The target is the bacterial ribonuclease VapC.

Target sequence: MPKTLLDTDILSEYLKGHDRNVIRRAADYARRHGVFTFTSVTVHEIAYGLELKDAPAQLQKALLWLNQNEEITPTAADYLQAATIKATARKQGSIVELPDCLIAAVAIRLGLPLATGNTEDFQAIQRTAVALHIENWRNP

Starting binder sequence: DEEEERRQRVLELLLELELDADDDEEPLYFLLPPRQARFMDRFLERKGVDATVELVDEDDGLSDYRRTLPDGKVIKVVVDRRAQ

The predicted pose of the binder on its target:
Amino acid sequence: MPKTLLDTDILSEYLKGHDRNVIRRAADYARRHGVFTFTSVTVHEIAYGLELKDAPAQLQKALLWLNQNEEITPTAADYLQAATIKATARKQGSIVELPDCLIAAVAIRLGLPLATGNTEDFQAIQRTAVALHIENWRNP
Amino acid sequence: DEEEERRQRVLELLLELELDADDDEEPLYFLLPPRQARFMDRFLERKGVDATVELVDEDDGLSDYRRTLPDGKVIKVVVDRRAQ
């Protein structure tokens, strides 16, 4: 099982513990790699969701746990590639939002497969980019 | 070693936050290797927390435990039996 970038959907699902397939994949991954890898975009989205719910204690717990893992900060180059991905997808008839485009750009730059349960948006991104590999951790 | 002690200290902090959390906040879910799970149990015992432990599910080397505290709070733990 190679080093893998986790998208927001998978990491959020891991923290909730509801999807057995996600938990099984996460356990196998953690046993091999020791820590999860995700972007600052994902940390932002998790923090935003908890702020929106007025859940400060949950936010503190989530940030403490996230800090035990590997966080990748998007570069200026990642933002420019995300713009190309987003524009290309739009011209192809798909609307993809900046967070997913940034996560995809980071995965491509680092040569990492992307773990996601939201395959539709990343398949639209895949059609614009040549090197994005997707693994659906919600599948058995 | 220093890494294991650090993981244990972080687990202690997370458990203290969980024990102090209001009932209406979503509890944290814990995926732990067996050594960390045993550490969790010793920590709760030292704190005098009389938890009822229930094995809810077991497959693929994962054991799902539910720990119910005296105030009704639930701590969910999955132990990966194939880990250290």
């Amino acid at each position: 099982m190679p080093k893998t970038l986790l998208d927001t959907d998978i990491l959020s699902e891991y923290l909730k513990g509801h999807d057995r397939n996600v938990i099984r994949r996460a356990a196998d991954y953690a046993r091999r790699h020791g820590v999860f890898t995700f972007t600052s975009v994902t940390v932002h989205e998790i923090a935003y969701g908890l702020e929106l719910k007025d859940a400060p204690a949950q936010l503190q717990k989530a940030l403490l746990w996230l800090n035990q893992n590997e966080e990748i900060t998007p570069t200026a180059a990642d933002y420019l590639q995300a713009a190309t991905i987003k524009a290309t997808a739009r011209k192809q008839g798909s609307i993809v939002e900046l967070p997913d485009c940034l996560i995809a750009a980071v995965a491509i730059r680092l040569g990492l497969p992307l773990a996601t349960g939201n395959t539709e948006d990343f398949q639209a991104i895949q059609r614009t980019a040549v090197a994005l590999h997707i693994e659906n951790w919600r599948n058995p | 070693d220093e890494e294991e002690e650090r993981r244990q200290r972080v687990l202690e902090l997370l458990l203290e936050l969980e024990l102090d959390a209001d009932d209406d906040e979503e509890p944290l879910y814990f995926l732990l290797p067996p050594r960390q799970a045993r550490f969790m149990d010793r920590f709760l015992e030292r704190k005098g927390v009389d938890a009822t432990v229930e094995l809810v599910d077991e497959d693929d080397g994962l054991s799902d435990y539910r720990r119910t505290l005296p105030d009704g709070k639930v701590i969910k733990v999955v132990v990966d039996r194939r880990a250290q």

All structures and binding outcomes described here are computed predictions, not measurements.

## Candidate 1

The binder receives Asp22Ser, at a loop position with no stable target contact, and Asp64Tyr, at a strand 3 position that forms a salt bridge with target Arg20. The model expects binding to rise, and both mutations are kept.

Ser22 stays clear of the target, while Tyr64 packs against target Arg20 and Ile23. An aromatic ring can cover both the arginine's aliphatic stem and the neighboring isoleucine, which may outweigh the lost charge pair, although Tyr64 is not tested alone.

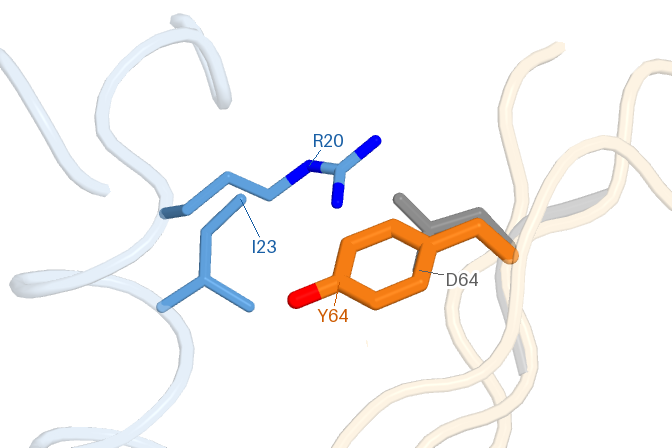
Asp64Tyr beside target Arg20 and Ile23, with the old side chain in gray, the new one in orange and target residues in blue. The close-ups each come from a single predicted structure, whose polar contacts are dashed; the text goes by what most predictions agree on, which may be fewer bonds.

## Candidate 2

Leu17Met changes a helix 1 residue lying against target Gln60 and Lys61, and Leu62Ala shortens a strand 3 residue resting on target Arg24. In this binder, the pair sharply reduces predicted binding, and neither is kept.

Met17 retains the leucine's partners, but Ala62 no longer reaches the target. Lost packing on Arg24 is the likelier cause, though the methionine may contribute.

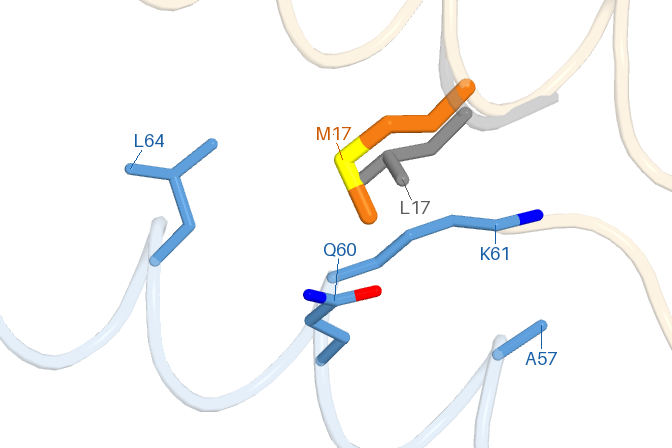
Leu17Met with target Ala57, Gln60, Lys61 and Leu64.

## Candidate 3

Arg6Ser replaces a helix 1 residue hydrogen-bonded to target Gln68, and Tyr64Trp enlarges the ring on target Arg20 and Ile23. In a word, the prediction is worse, so Arg6 and Tyr64 stay.

Ser6 loses contact, and Trp64 finds no additional partner. The salt bridge from binder Asp59 to target Arg24 also disappears. The cost could come from the missing polar contacts or from a poorer fit of the larger ring.

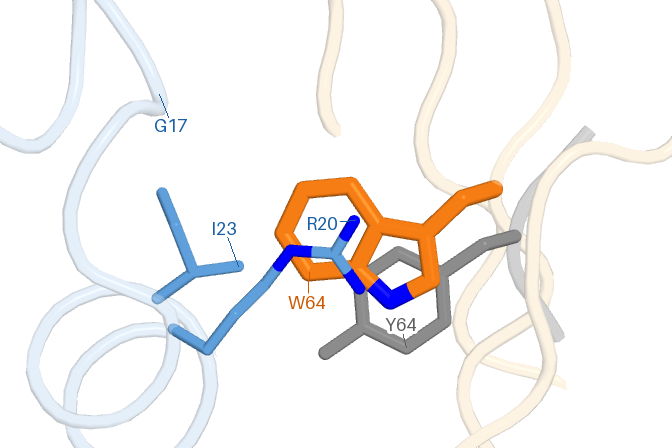
Tyr64Trp with target Gly17, Arg20 and Ile23.

## Candidate 4

Val10Ala trims a helix 1 residue packed against target Gln68. Glu26Asp and Ala83Phe alter loop residues that only graze the target, the first at His18 and Gln58 and the second at Arg31. This candidate is predicted to bind far more weakly than the best design so far and is dropped.

Ala10 still meets Gln68, and Asp26 remains peripheral. Phe83 packs on Arg31, while binder Asp80 loses its salt bridge to that arginine. The ring may disturb this charge pair, but the three effects cannot be separated.

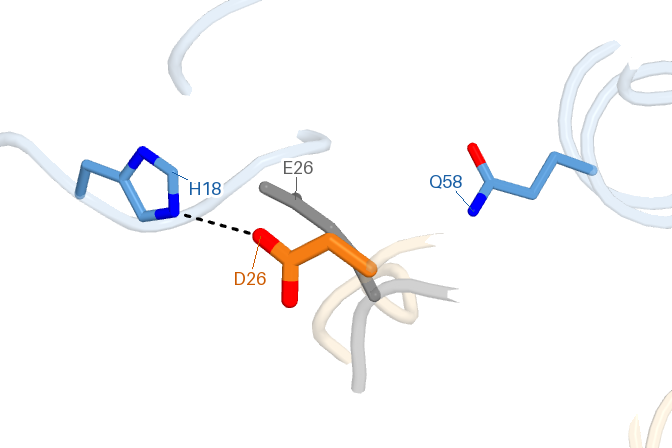
Glu26Asp with target His18 and Gln58.

## Candidate 5

Leu31Ile alters a strand 1 residue touching target Tyr14, Ala26 and Ala27. Asp60Pro changes a loop residue on target Arg24, and Val78Lys a strand 4 residue on target Ile23. Bearing these substitutions, the binder is expected to bind much less strongly, and none is retained.

Ile31 packs on Tyr14, Ile23 and Ala27 and makes a backbone hydrogen bond to Tyr14, while Pro60 loses contact. Lys78 hydrogen-bonds to the backbone of target Gly17 and packs on Ile23, which binder Tyr64 no longer touches. A positive charge beside this nonpolar patch, near the target's arginines, may be unfavorable, as may the rigid proline.

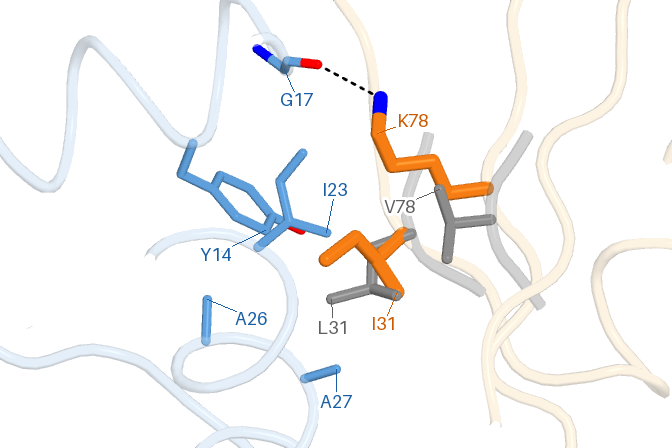
Leu31Ile and Val78Lys with target Tyr14, Gly17, Ile23, Ala26 and Ala27.

## Candidate 6

Leu14Met changes a helix 1 residue packed against target Lys61 and Leu64. The model expects binding to rise, and Met14 is carried forward.

The methionine keeps both partners and also reaches target Trp65, probably because its longer, flexible chain extends further along the nonpolar surface. Binder Tyr29 gains a backbone-to-backbone hydrogen bond with target Leu15. Binder Arg6 loses its bond to target Gln68, suggesting that this bond is dispensable.

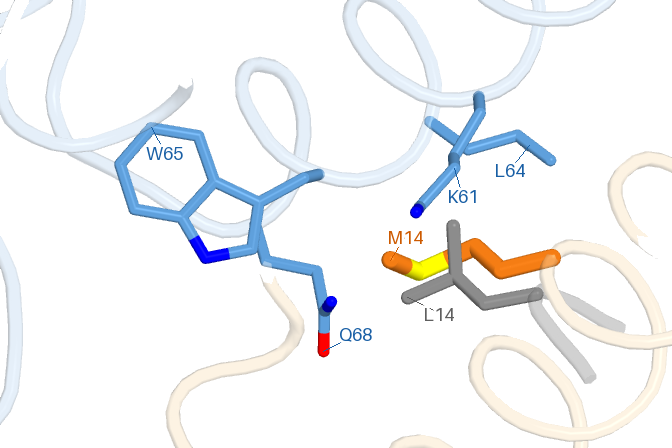
Leu14Met with target Lys61, Leu64, Trp65 and Gln68.

## Candidate 7

Met14Gln replaces the methionine on target Lys61, Leu64 and Trp65. Glu25Tyr replaces a loop residue that lies along target Ala55, Ala57 and Gln58 and hydrogen-bonds to the backbone of the last two. Here the mutations reduce predicted binding, and both are discarded.

Gln14 bonds to the Lys61 backbone and touches Leu64 but misses Trp65. Tyr25 keeps only the packing on Gln58. A polar amide probably suits the nonpolar patch less well than methionine, and the tyrosine may add to the loss.

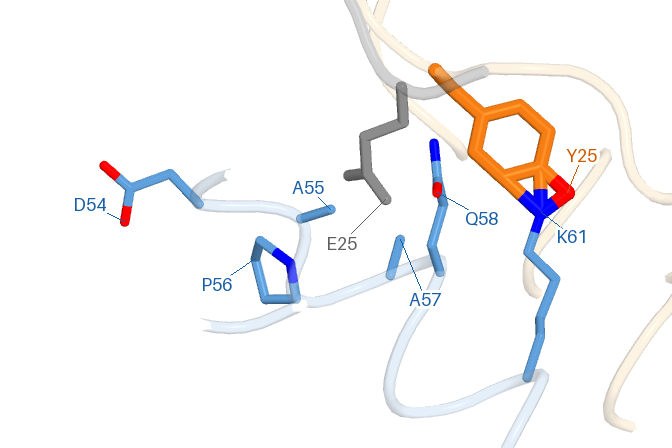
Glu25Tyr with target Asp54, Ala55, Pro56, Ala57, Gln58 and Lys61.

## Candidate 8

Pro27Asn changes a loop residue that just brushes target Gln58. Leu28Lys changes its neighbor, which packs on target Leu15 and Gln58 and makes backbone hydrogen bonds to Gln58 and Lys61. The predicted effect is roughly neutral, and the best design so far stands.

Lys28 has little contact, and binder Glu25 loses its bonds to the target backbone, but Asn27 now makes a backbone hydrogen bond to Lys61. The loop may be trading one set of contacts for another.

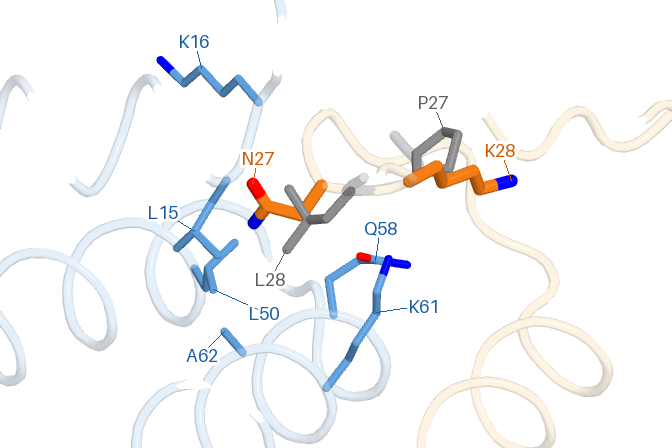
Pro27Asn and Leu28Lys with target Leu15, Lys16, Leu50, Gln58, Lys61 and Ala62.

## Candidate 9

Ala21Thr enlarges a loop residue at the fringe of target Ala57 and Gln58. This candidate is predicted to bind more weakly than the best design so far, so Ala21 stays.

Thr21 packs on Ala57, while binder Glu25 loses both its packing there and its bonds to the target backbone. The branched side chain may crowd the loop, although similar Glu25 losses accompany no net penalty in candidate 8.

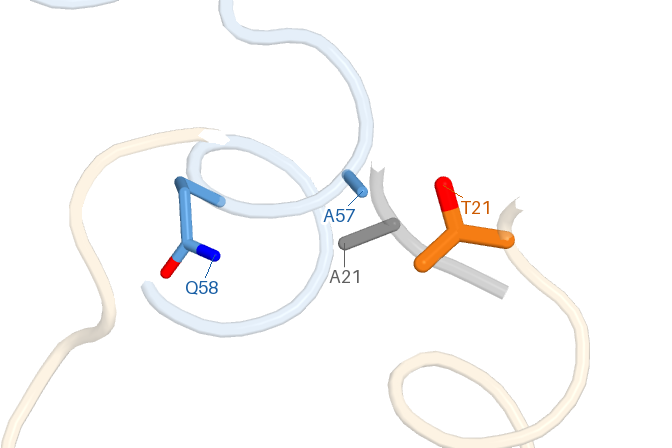
Ala21Thr with target Ala57 and Gln58.

## Candidate 10

Glu18Lys reverses the charge of a helix 1 residue that hydrogen-bonds to target Gln58 and pairs with target Lys61. Leu62Ala shortens the leucine now resting on target Ile23 and Arg24. With these substitutions, the binder is expected to bind far less strongly, and both are rejected.

The model cannot place this binder reliably, so its contacts are unknown. Repulsion between Lys18 and target Lys61 is plausible, but Leu62Ala also features in the large drop of candidate 2.

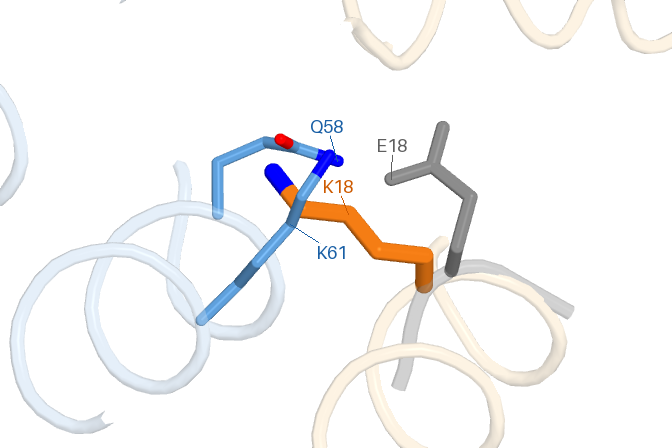
Glu18Lys laid onto the earlier design's pose, with target Gln58 and Lys61.

## Candidate 11

In helix 1, Leu13Gln changes a residue against target Leu64, and Glu18Asp shortens the acid bound to target Gln58 and Lys61. The model expects binding to rise, and both are adopted.

Gln13 still touches Leu64. Asp18 preserves the hydrogen bond and salt bridge and adds packing on Lys61, so the shorter acid may fit more snugly. Elsewhere, binder Glu25 trades its bonds to the target backbone for a salt bridge with target Lys53, and binder Lys76 bonds to the backbone of target Lys16. Neither mutation can be credited alone.

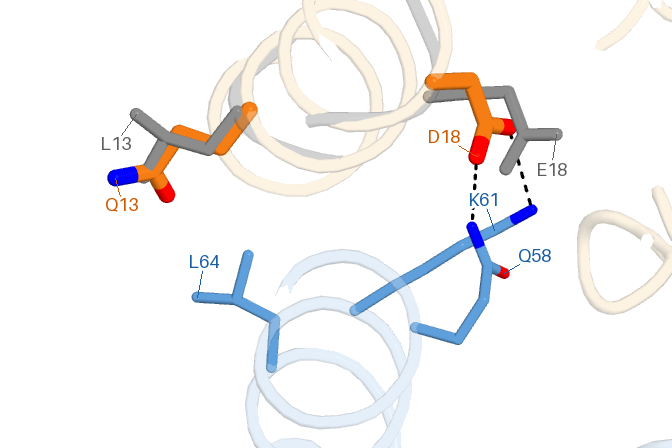
Leu13Gln and Glu18Asp with target Gln58, Lys61 and Leu64.

## Candidate 12

Leu28Phe enlarges the loop residue among target Leu15, Gln58, Lys61 and Ala62. Lys76Ile replaces the strand 4 residue bonded to target Lys16, and Ala83Gly removes a methyl group at a position touching target Arg31. In this binder, the set greatly reduces predicted binding and is not kept.

Phe28 has the same packing partners but lacks the leucine's backbone hydrogen bonds to Gln58 and Lys61, perhaps because the ring shifts the loop. Ile76 and Gly83 both lose contact, so the cost may be shared.

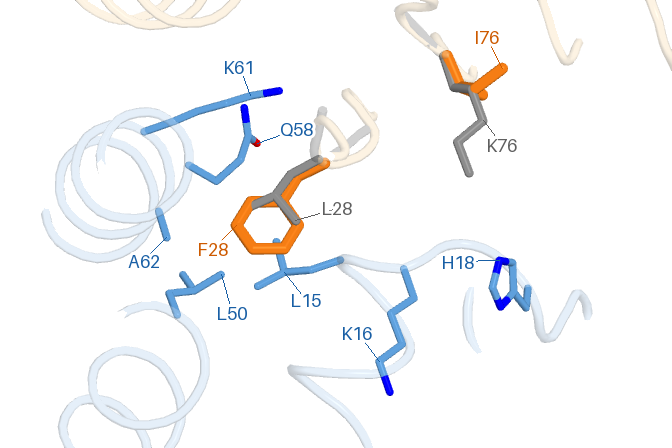
Leu28Phe and Lys76Ile with target Leu15, Lys16, His18, Leu50, Gln58, Lys61 and Ala62.

## Candidate 13

Arg6Met changes a helix 1 residue now only grazing target Gln68, and Asp57His replaces a strand 2 acid paired with target Arg20. The prediction is much worse, and both are set aside.

Met6 makes no lasting contact. His57 packs on Arg20 and hydrogen-bonds to it, but offers no negative charge. Since Arg6 contributes little contact, the lost salt bridge is the likelier cause.

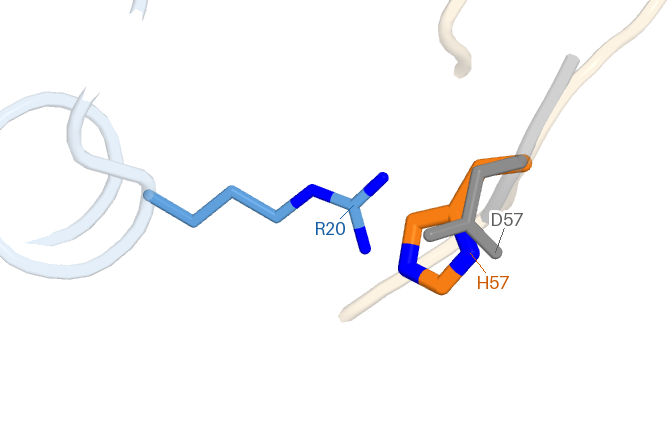
Asp57His with target Arg20.

## Candidate 14

Leu17Ala shrinks the helix 1 residue on target Gln60 and Lys61, Phe30His changes a strand 1 residue on Lys61, and Pro33Ser alters a loop residue out of contact with the target. This candidate is predicted to bind more strongly than the best design so far, and all three are carried forward.

Ala17 touches only Lys61, and Ser33 remains out of contact. His30 keeps its packing and adds a hydrogen bond to Lys61, while binder Glu25 regains its bonds to the target backbone. A polar ring may suit the lysine better, and alanine may relieve crowding, but neither effect is isolated.

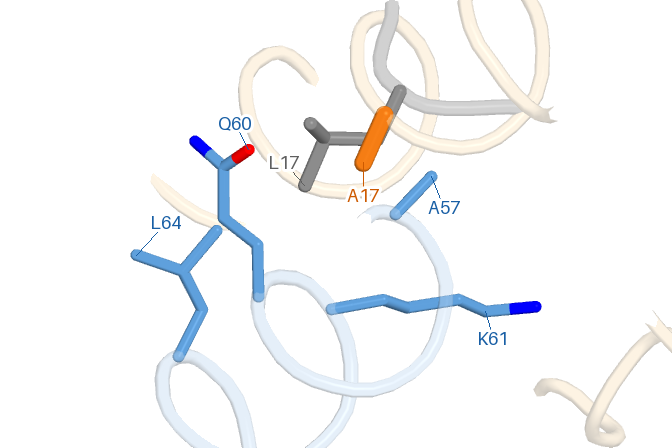
Leu17Ala with target Ala57, Gln60, Lys61 and Leu64.

## Candidate 15

Ala17Leu restores the leucine beside target Lys61, and Asp59Glu lengthens a strand 2 acid paired with target Arg24. Bearing these substitutions, the binder is expected to bind less strongly, so Ala17 and Asp59 remain.

Leu17 regains target Gln60, but binder Asp18 loses its bond to target Gln58 and binder Glu25 loses its hold on target Ala57. Glu59 switches to target Arg20. The result fits a preference for a small residue at position 17, though the changed salt bridge could also explain it.

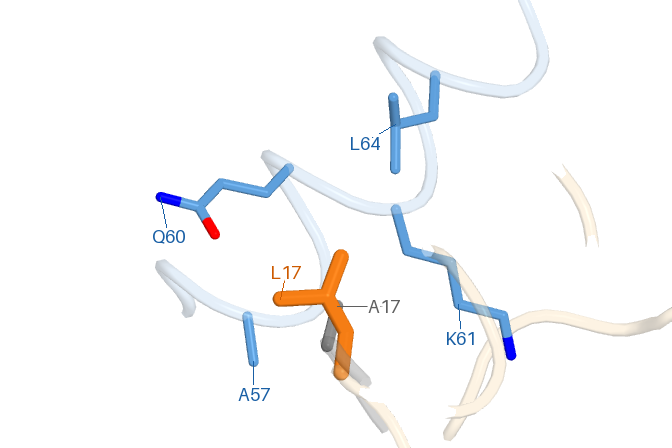
Ala17Leu with target Ala57, Gln60, Lys61 and Leu64.

## Candidate 16

Asp18Asn neutralizes the acid bound to target Gln58 and Lys61, and Arg82Gln neutralizes a loop residue packed against the like-charged target Arg31. The model expects binding to fall steeply, and neither is kept.

Asn18 hydrogen-bonds to both partners but cannot form the salt bridge, and Gln82 still packs on Arg31. Because removing a like charge should be harmless electrostatically, the loss probably arises at position 18, in agreement with candidate 10.

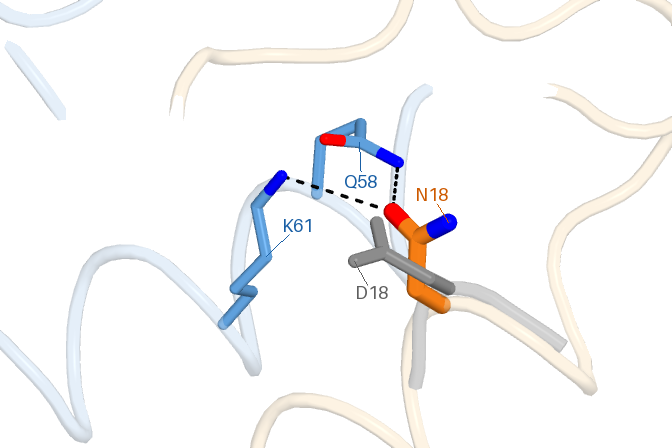
Asp18Asn with target Gln58 and Lys61.

## Final design

The best design overall is candidate 14, which carries Leu13Gln, Leu14Met, Leu17Ala, Glu18Asp, Asp22Ser, Phe30His, Pro33Ser and Asp64Tyr. It is predicted to bind far better than the starting binder, with a confidently modelled interface.

Final sequence: DEEEERRQRVLEQMLEADLDASDDEEPLYHLLSPRQARFMDRFLERKGVDATVELVDEDDGLSYYRRTLPDGKVIKVVVDRRAQ

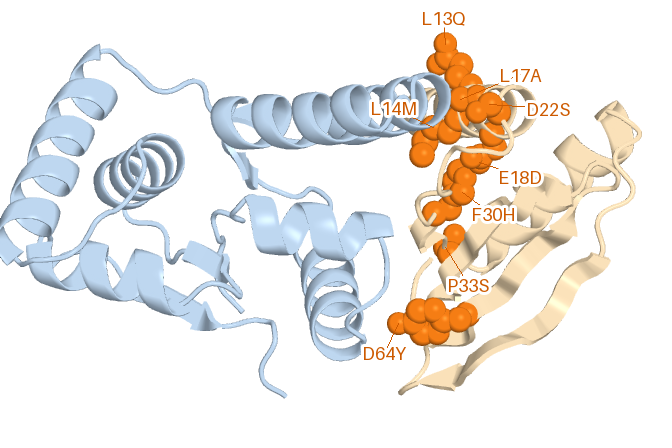
The final complex, with the target in pale blue, the binder in pale orange and side chains that differ from the start as orange spheres.

## What the target asks of a binder

The predictions favor acids facing the target's basic residues: binder Asp18 at Lys61, Asp57 at Arg20, Asp59 and Asp60 at Arg24, and Asp80 at Arg31. They also favor nonpolar packing, with binder Met14 reaching target Leu64 and Trp65, Leu62 and Tyr64 covering target Ile23 and the adjacent arginine stems, and Leu31 on target Tyr14 and Ala27. The binder loop holds on through Glu25 and the backbone of Leu28 and Tyr29. Beside target Lys61, a small residue at binder position 17 and a hydrogen-bonding ring at 30 appear suitable.

The predictions argue against removing the negative charge at binder positions 18 or 57, truncating Leu62, making position 14 polar, and adding bulk at 21 or 28. Only the preferences for Met14 over leucine and Ala21 over threonine rest on single mutations; the others are inferred from combined changes and modelled contacts.